# Side-chain replacements in a minibinder against a bacterial aminotransferase

The target was bacterial UDP-4-amino-4-deoxy-L-arabinose-oxoglutarate aminotransferase.

Target sequence: MKVDFFRHGLGPDDAAAIADVLATPFLTSGAVGRKVEAQLAAYYDLPHALLTNSWTNGAVAVLLALGVGPGDEVIIPAMTFIATANVVKLVGATPVMADVDPGTLLLTAESIAAAITPRTRAVVPVHLYGQMCDMRAIRAMVDRHHASGGGRIAIVEDCAHCFEGRRVGERPGRHSDVACFSFYATKAITCGEGGGVICRDDDLAQAIREARLHGMSAAAADRFAGGHYNHWDQPRLGTKANLPDLLAALLPPQIERIDSLLPERERQAQRYLDAFKGSGLRVPTEDDGVRHARHLFPVGVPAGFRDEAITLLNEAGVGVTVNYRAVAEMTYYRGLGYRPEETPVAALWGSQTFTLPLFPGLSEQEQDHVIAAMERHILPRL

Starting binder sequence: SEKREKLIELAEEFLDALLKALAYEEYSDMISSGYNAEEKQAEVEKRFEELISYAIEIKREEAKNS

Backbone model:
């Protein structure tokens, strides 16, 4: 038996959405994107949602809209995907890597507070693997910093791994200035290539809308309002990060059903947890009151065994990957002077971890094969 | 209709091929044996051509019969 690392969960209802768009003459109106933006805003109970063509470009547009640039610092977790650090570099700012909790592998209010400097302009909490950070604690700490005379710090939630997750009954976006989502091919909700941004503040939402499309302030339709030509303007720097209606059309049926899919994802995750209980396998801890989105199932083995463990599992027909080597290990960031030993929790986890298959439609038989391969080849070596 | 049902079928085959190719491209260091990026890309191109050719044929037939 062979179990791939990932399969998508799209079906006939999603294909019908594409077929229906192809049958319409108005592919370029933006009406589909605006409908999806309204649906996203309603799902999170926030006034603003904006579609983007990726998480990365959405986050760049957000940082541009916040005025983050050269001379500014942005606090990121040391354990994350490289895009979190890359978007900070792309706007000319400096990523400051803060270490993570040794149990959850999440950025904490305490590690953020310790990393703040007079140059800190933003922090990017990452809901790694599907567990939300303690956003109430992070917001409270940022607000205390400002109230005590510190500079204003924006909170940019990285929700690439967490669409439907909750913490103490709260969704993403409640305690941040902005939250960024990915709709890439491997995400719980996908349009192949895509992302989204949600926020509460009207001025920030308008700034992000401008930054998403060249920085422009006026739509073409406004050029002749009032019977005379009105020039468009560029109040801020921007990029090209809008999402075409054809891709946006995939999102509505997935957004509608996502909460109904979580019980199966939870059942799949619980089968792994039960199988590995007491085995010595390292699994990230879960805080009280969390509804985990179950995006990825990472495990950890002793350092020095991890690469052999991957080879053994591949030979047994189990597709696995690494999420993630620490960002500071990457050649580019080492060349900038980042050192993994300065964030030892992230560095250790990055040397121990690999990710098991967890995706829509993973069967019990497929999961039994993965568990059996782990029990035969990996667990005895712990 | 029968035409819409066929269009949906072709769209589903295209989406399946595309999402498989994108998922494997993201995990370019995947350990799973038997992955072939050129085969996945070729399948995407084939399914895209089939879908778009049929959609164009439907629109041409509708214009002729209007």
């Amino acid at each position: 038996m062979k179990v791939d690392f990932f399969r998508h969960g799209l079906g006939p209802d999603d294909a019908a959405a594409i077929a229906d768009v192809l049958a319409t003459p108005f592919l370029t109106s933006g009406a589909v994107g605006r409908k999806v933006e309204a649906q996203l805003a309603a799902y999170y109970d926030l006034p603003h949602a904006l579609l983007t063509n990726s998480w990365t470009n959405g986050a760049v547009a957000v940082l541009l809209a916040l005025g983050v640039g050269p001379g500014d610092e942005v606090i990121i977790p040391a354990m994350t995907f490289i895009a979190t650090a890359n978007v900070v570099k792309l706007v000319g700012a400096t990523p400051v890597m803060a270490d993570v909790d040794p149990g959850t592998l999440l950025l904490t209010a305490e590690s953020i507070a310790a990393a703040i400097t007079p140059r800190t302009r933003a922090v990017v909490p990452v809901h790694l693997y599907g567990q939300m950070c303690d956003m109430r604690a992070i917001r409270a700490m940022v607000d205390r910093h400002h109230a005590s005379g510190g500079g204003r710090i924006a909170i940019v939630e990285d929700c690439a791994h967490c669409f439907e997750g909750r913490r103490v009954g709260e969704r993403p976006g409640r305690h941040s200035d902005v939250a960024c989502f990915s709709f890439y091919a491997t995400k719980a909700i996908t349009c192949g290539e895509g992302g989204g941004v949600i926020c509460r503040d009207d001025d920030l939402a308008q700034a992000i809308r401008e930054a998403r499309l060249h920085g422009m302030s006026a739509a073409a339709a406004d050029r002749f309002a009032g019977g005379h030509y009105n020039h468009w303007d560029q109040p801020r720097l921007g990029t090209k990060a809008n999402l075409p209606d054809l891709l946006a059309a995939l999102l509505p049926p997935q957004i509608e059903r996502i909460d109904s899919l979580l019980p199966e994802r939870e059942r799949q995750a619980q089968r792994y947890l039960d199988a590995f209980k007491g085995s010595g396998l390292r699994v990230p801890t879960e805080d009280d009151g969390v509804r985990h989105a179950r995006h990825l199932f990472p495990v950890g083995v002793p350092a020095g065994f991890r690469d052999e463990a991957i080879t053994l599992l591949n030979e047994a027909g189990v597709g696995v990957t690494v999420n993630y080597r620490a960002v500071a290990e990457m050649t580019y960031y080492r060349g900038l002077g980042y050192r993994p030993e300065e964030t030892p929790v992230a560095a250790l986890w990055g040397s121990q971890t690999f990710t098991l298959p967890l995706f829509p439609g993973l069967s019990e038989q497929e999961q039994d094969h993965v568990i059996a391969a782990m029990e035969r080849h990996i667990l005895p070596r712990l | 209709s029968e035409k819409r049902e066929k269009l949906i079928e072709l769209a589903e085959e295209f989406l399946d091929a595309l999402l498989k190719a994108l998922a494997y491209e993201e995990y370019s260091d995947m350990i799973s044996s038997g992955y072939n990026a050129e085969e996945k890309q070729a399948e995407v191109e084939k399914r895209f051509e089939e879908l778009i050719s049929y959609a164009i044929e439907i629109k041409r037939e509708e214009a002729k019969n209007s």

All structures and binding outcomes described here were predicted by computation, and none was measured.

(1) Following A23E and D29M in the starting design, the first template, the complex showed impaired predicted binding. Binder Ala23, in helix 1, had rested against target Phe6, and Asp29, in the binder's loop, had grazed target Thr321. The candidate could not be placed reliably on the target. A longer, charged side chain may have fitted poorly beside the aromatic ring, although the two replacements were not separated. The template was retained.

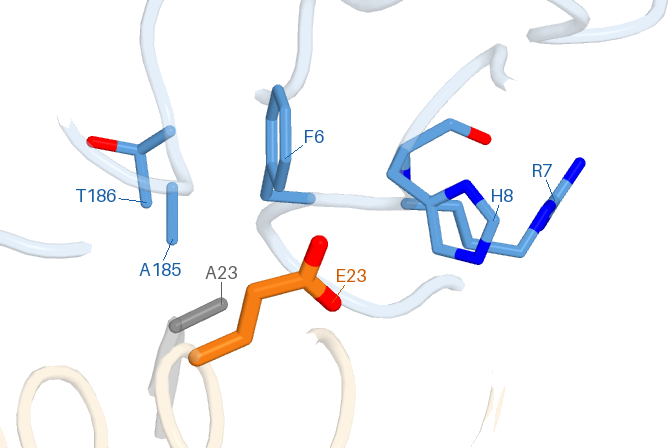
A23E near target Phe6, His8 and Thr186, with the old side chain gray, the new one orange and target residues blue. The close-ups each come from a single predicted structure, whose polar contacts are dashed; a bond that most other predictions lack is treated as absent in the text.

(2) In the presence of E12Y and K20T, modelled binding appeared enhanced. Both positions lay in helix 1. Binder Tyr12 covered target Gly11, Pro12 and Ala15 as glutamate had, but its ring plausibly suited this nonpolar patch better. Binder Thr20 brushed target His8, where lysine had made no lasting contact, and binder Leu15 gained packing against target Leu10. This candidate became the template.

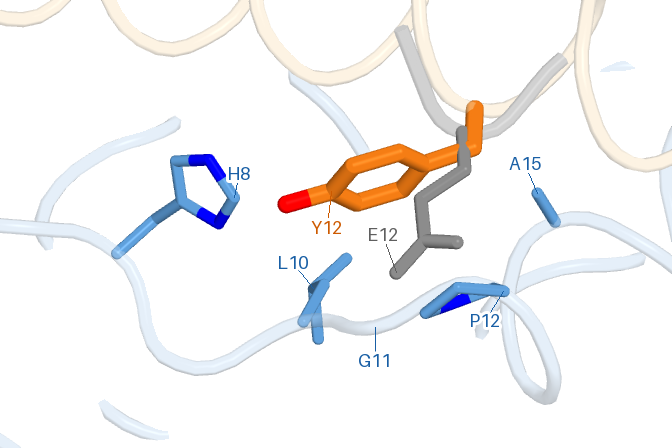
E12Y beside target Gly11, Pro12 and Ala15.

(3) For L19R with Y27R, the predicted effect was strongly unfavorable for binding. Binder Leu19, in helix 1, had nestled against target His8, Leu10 and Ala185, and loop residue Tyr27 against target Phe5, Phe6, Thr186 and Thr321. No dependable arrangement of the complex emerged. Either arginine may have been costly, since these surfaces offered no acidic partner for its charge. Neither replacement was kept.

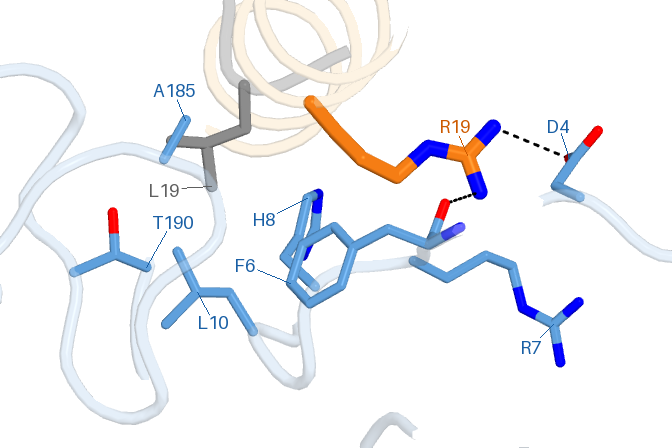
L19R among target His8, Leu10, Ala185 and Thr190.

(4) Following E13Q and K40L, the complex showed essentially unchanged computed binding. Binder position 13, in helix 1, and position 40, in helix 2, made no persistent contact with the target before or after, which probably explained why removing their charges mattered so little. The template stood.

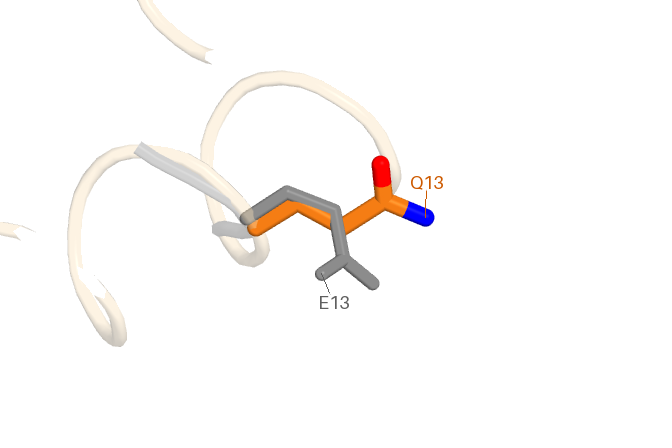
E13Q, with no target residue near enough to be drawn.

(5) In the presence of F14W and M30Q, predicted binding appeared greatly enhanced. Neither old side chain had steadily engaged the target in the template. In helix 1, the larger ring of binder Trp14 reached target Ile18. In the loop, binder Gln30 formed a main-chain-to-main-chain hydrogen bond with target Phe5, hydrogen-bonded to target Asn314 and the backbone of Val320, and lay against Gly319 and Val320. Binder Ile31 also gained contact with target Phe6, while binder Glu26 lost its packing against target Tyr184. Added nonpolar burial, polar anchoring of the loop or both could have produced the gain. Both replacements entered the template.

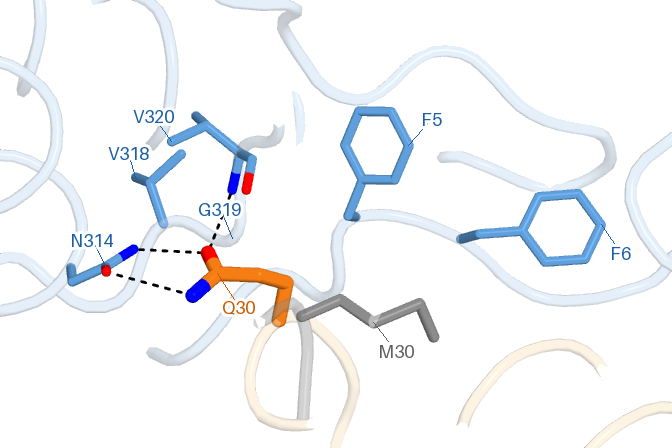
M30Q with target Phe5, Asn314, Gly319 and Val320.

(6) For the loop replacements S28P and I31V, the modelled effect was favorable for binding. Binder Ile31 had lain against target Asp4, Phe5 and Phe6. The smaller Val31 instead met target Asn314, Gly317, Val318 and Gly319, and its backbone hydrogen-bonded to Asp4. Binder position 28 had no steady contact in either form, but proline may have restricted the loop's shape. Binder Glu26 gained packing against target Tyr184 and Thr186, whereas binder Gln30 gave up its main-chain pairing with Phe5 and its contacts with Asn314 and Gly319. The candidate was adopted as the template.

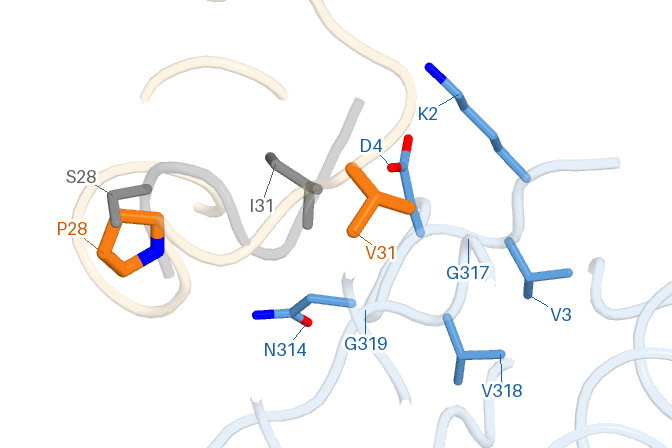
I31V and S28P near target Asp4, Asn314, Gly317, Val318 and Gly319, with the old binder laid onto the new pose.

(7) Following L19I and E25Y, both in helix 1, the complex showed impaired predicted binding. Binder Ile19 still touched target His8 and Ala185 but no longer reached Leu10, suggesting that shape mattered here as well as hydrophobicity. Binder Tyr25 lost glutamate's marginal contact with target Tyr184. Binder Leu22 also lost packing against target Tyr184 and Glu193, as did binder Glu26 against target Thr186, although binder Gln30 recovered the contacts it had previously given up. The candidate was set aside.

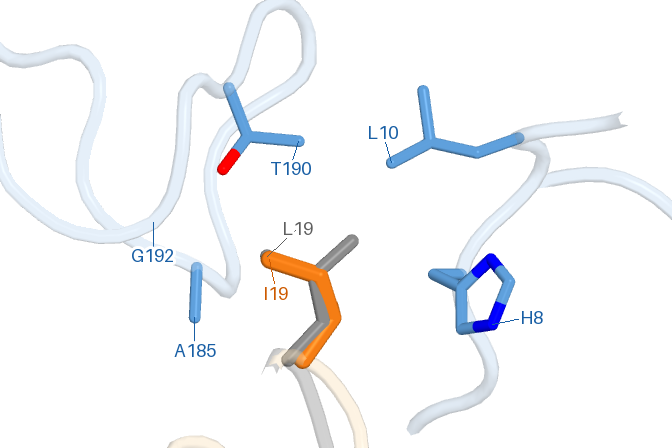
L19I beside target His8, Leu10 and Ala185.

(8) In the presence of Y12W and L19D, computed binding appeared sharply diminished. Binder Trp12 kept target Gly11 and Pro12 and exchanged Ala15 for His8 and Leu10. Binder Asp19 kept all of leucine's neighbors and added a hydrogen bond to target Thr190, so the contacts alone did not explain the decline. The cost of stripping water from a carboxylate in a largely nonpolar site was a plausible cause, though tryptophan could have contributed. The template was unchanged.

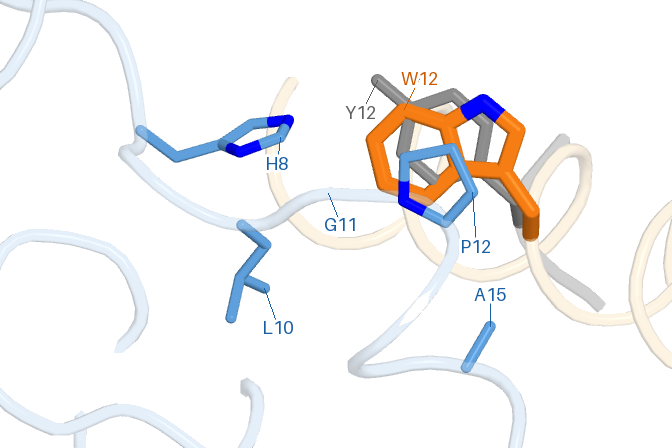
Y12W with target His8, Leu10, Gly11, Pro12 and Ala15.

(9) For S33P with I58V, the predicted effect was about neutral for binding. Binder Pro33, in the loop, made glancing contact with target Lys2, where serine had held none, and position 58 in helix 2 stayed out of the interface. Binder Val31 lost its packing against target Asn314, Gly317 and Val318 without an evident net penalty. Neither replacement was carried forward.

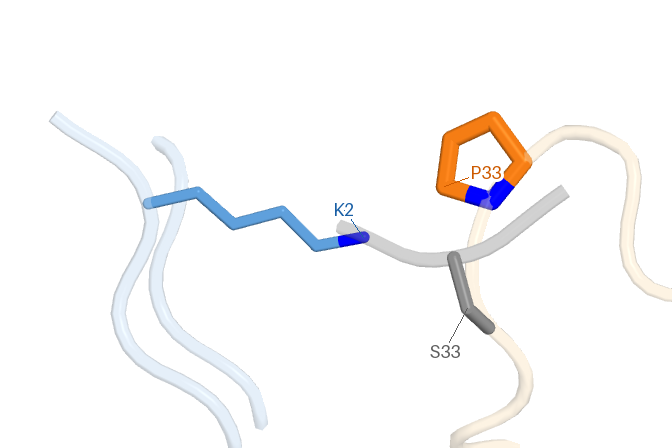
S33P near target Lys2, with the old binder superimposed on the new pose.

(10) Following S33P and S53D, the complex showed little change in modelled binding. Binder Pro33 again skimmed target Lys2, and position 53 in helix 2 had no steady partner as serine or aspartate. The same Val31 contacts disappeared, perhaps offset by new packing of binder Gln30 against target Phe5 and Gly319 and of binder Phe48 against target Leu246. The template was retained.

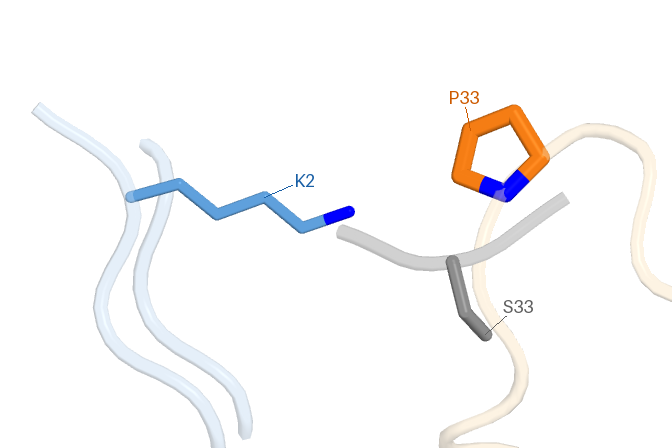
S33P and target Lys2, with the old binder overlaid on the new pose.

(11) In the presence of S33P and K64E, predicted binding appeared largely unaffected. Neither binder position 33 nor position 64, in helix 2, held a lasting contact before or after. Binder Val31 shed the same packing, Gln30 again met target Phe5 and Gly319, and binder Glu25 approached the like-charged target Glu193. Pro33 thus seemed tolerated but unhelpful in each pairing, and the template stood.

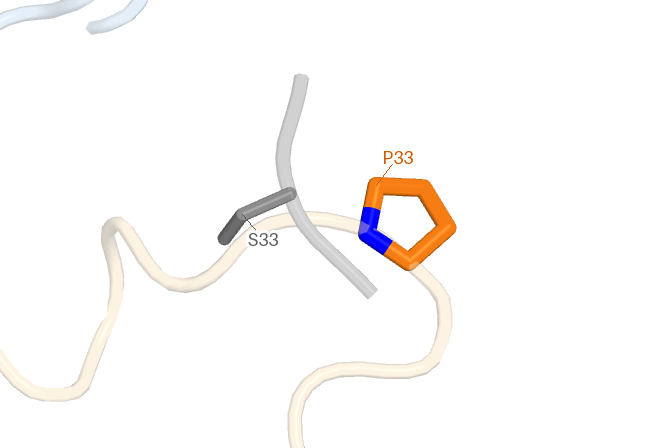
S33P, with the old binder laid onto the new pose and no target residue close enough to be drawn.

(12) For Y12R with E26K, the computed effect was unfavorable for binding. Binder Arg12 only grazed target Ala15, giving up tyrosine's coverage of Gly11 and Pro12. In helix 1, binder Lys26 still lay against target Tyr184 and Thr186, but it lost glutamate's hydrogen bond to Thr186 and brought a positive charge close to target Lys187. Lost contacts, repulsion or both may have been responsible. The candidate was discarded.

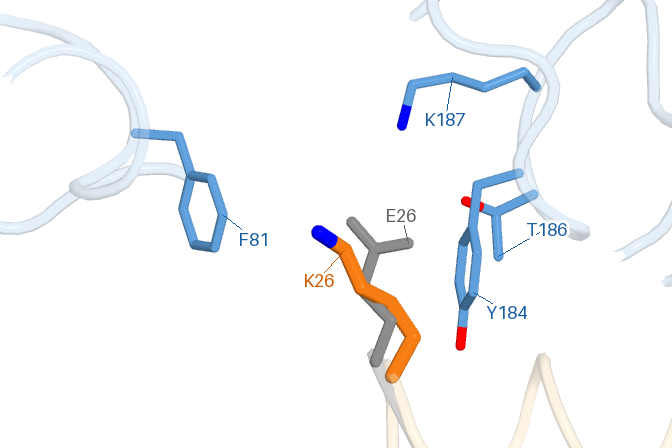
E26K beside target Tyr184, Thr186 and Lys187.

(13) Following D16Y and Y27N, the complex showed severely impaired predicted binding. Binder Asp16, in helix 1, had hydrogen-bonded to target His8, and binder Tyr27 had bridged target Phe5, Thr186 and Thr321. The new complex was too uncertain for contacts to be assigned. Together with candidate 3, this suggested a need for the aromatic ring at position 27, although a second replacement was present each time. The template was kept.

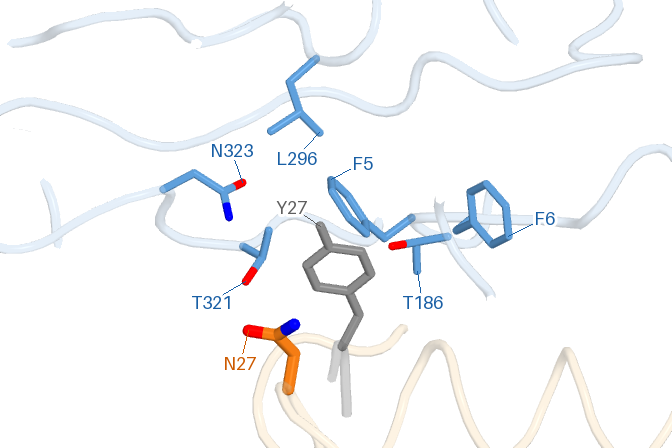
Y27N among target Phe5, Phe6, Thr186 and Thr321.

(14) In the presence of A11S and A23S, both in helix 1, modelled binding appeared about the same. Binder Ser11 kept alanine's contact with target Ile18 and added Ala15, while binder Ser23 remained against target Phe6. Binder Tyr24 and Gln30 gained hydrogen bonds to target Asp4 and Asn314, respectively, and binder Ile52 lost contact with target Leu22. Serine was presumably small enough for both sites, but the candidate did not displace the template.

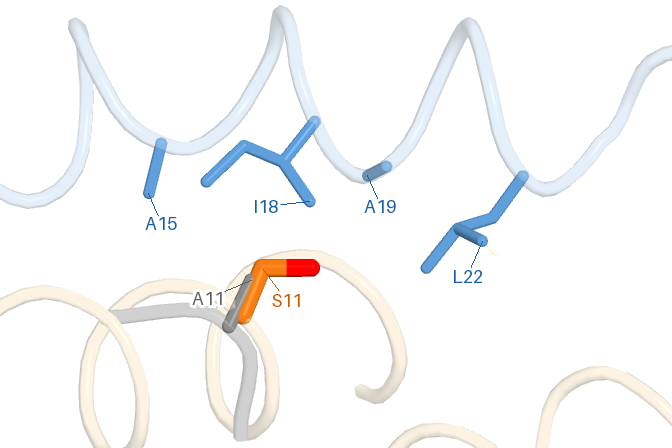
A11S near target Ala15, Ile18, Ala19 and Leu22.

(15) For L7Y with K59E, the predicted effect was unfavorable for binding. Binder Tyr7, in helix 1, rested against target Ala19 just as leucine had. Binder Lys59, in helix 2, had hydrogen-bonded to the backbone of target Leu22 and Thr24 and touched target Ala23, and Glu59 kept none of these contacts. Glutamate cannot donate hydrogen bonds to backbone carbonyls as lysine does, which offered a likely explanation, though a cost from tyrosine was not excluded. Neither replacement was kept.

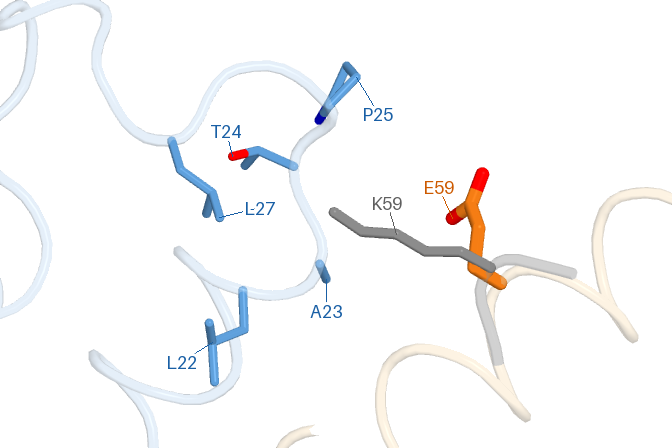
K59E beside target Leu22, Ala23, Thr24 and Pro25.

The best design overall was candidate 6, which carried E12Y, F14W, K20T, S28P, M30Q and I31V. It was predicted to bind far better than the starting design, and its interface was modelled with confidence.

Final binder sequence: SEKREKLIELAYEWLDALLTALAYEEYPDQVSSGYNAEEKQAEVEKRFEELISYAIEIKREEAKNS

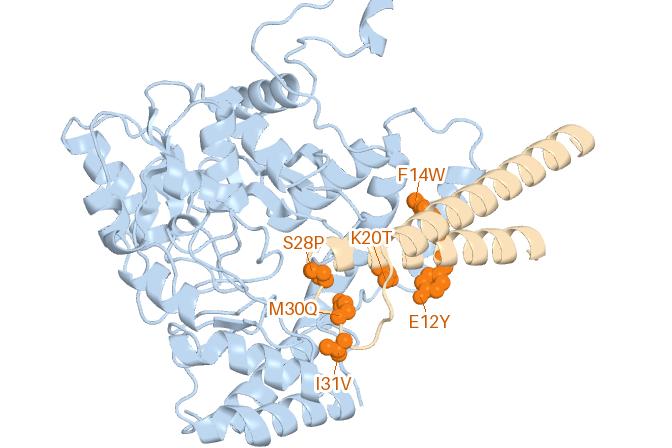
The whole final complex, with the target pale blue, the binder pale orange and side chains that differ from the start as orange spheres.

The predictions favored a largely nonpolar face on binder helix 1. This comprised Tyr12 over target Gly11 and Pro12, Trp14 against target Ile18, Leu15 and Leu19 around target Leu10, and Leu22 against target Tyr184 and Ala185, with a small residue at position 23 facing target Phe6. Polar binder side chains complemented it: Arg4 in a salt bridge with target Asp20, Asp16 hydrogen-bonded to target His8, Glu26 to target Thr186, and Lys59 of helix 2 to the target backbone. In the binder's loop, the favored combination was aromatic Tyr27, rigid Pro28, hydrogen-bonding Gln30 and compact Val31, which together lay between target Asp4–Phe5 and Asn314–Thr321.

Because replacements came in pairs, the case against any single one remained an inference. With that limit, the predictions argued against a charged or beta-branched residue at binder position 19, glutamate at 23, arginine at 12, loss of the ring at 27, and charge reversal at 26 or 59.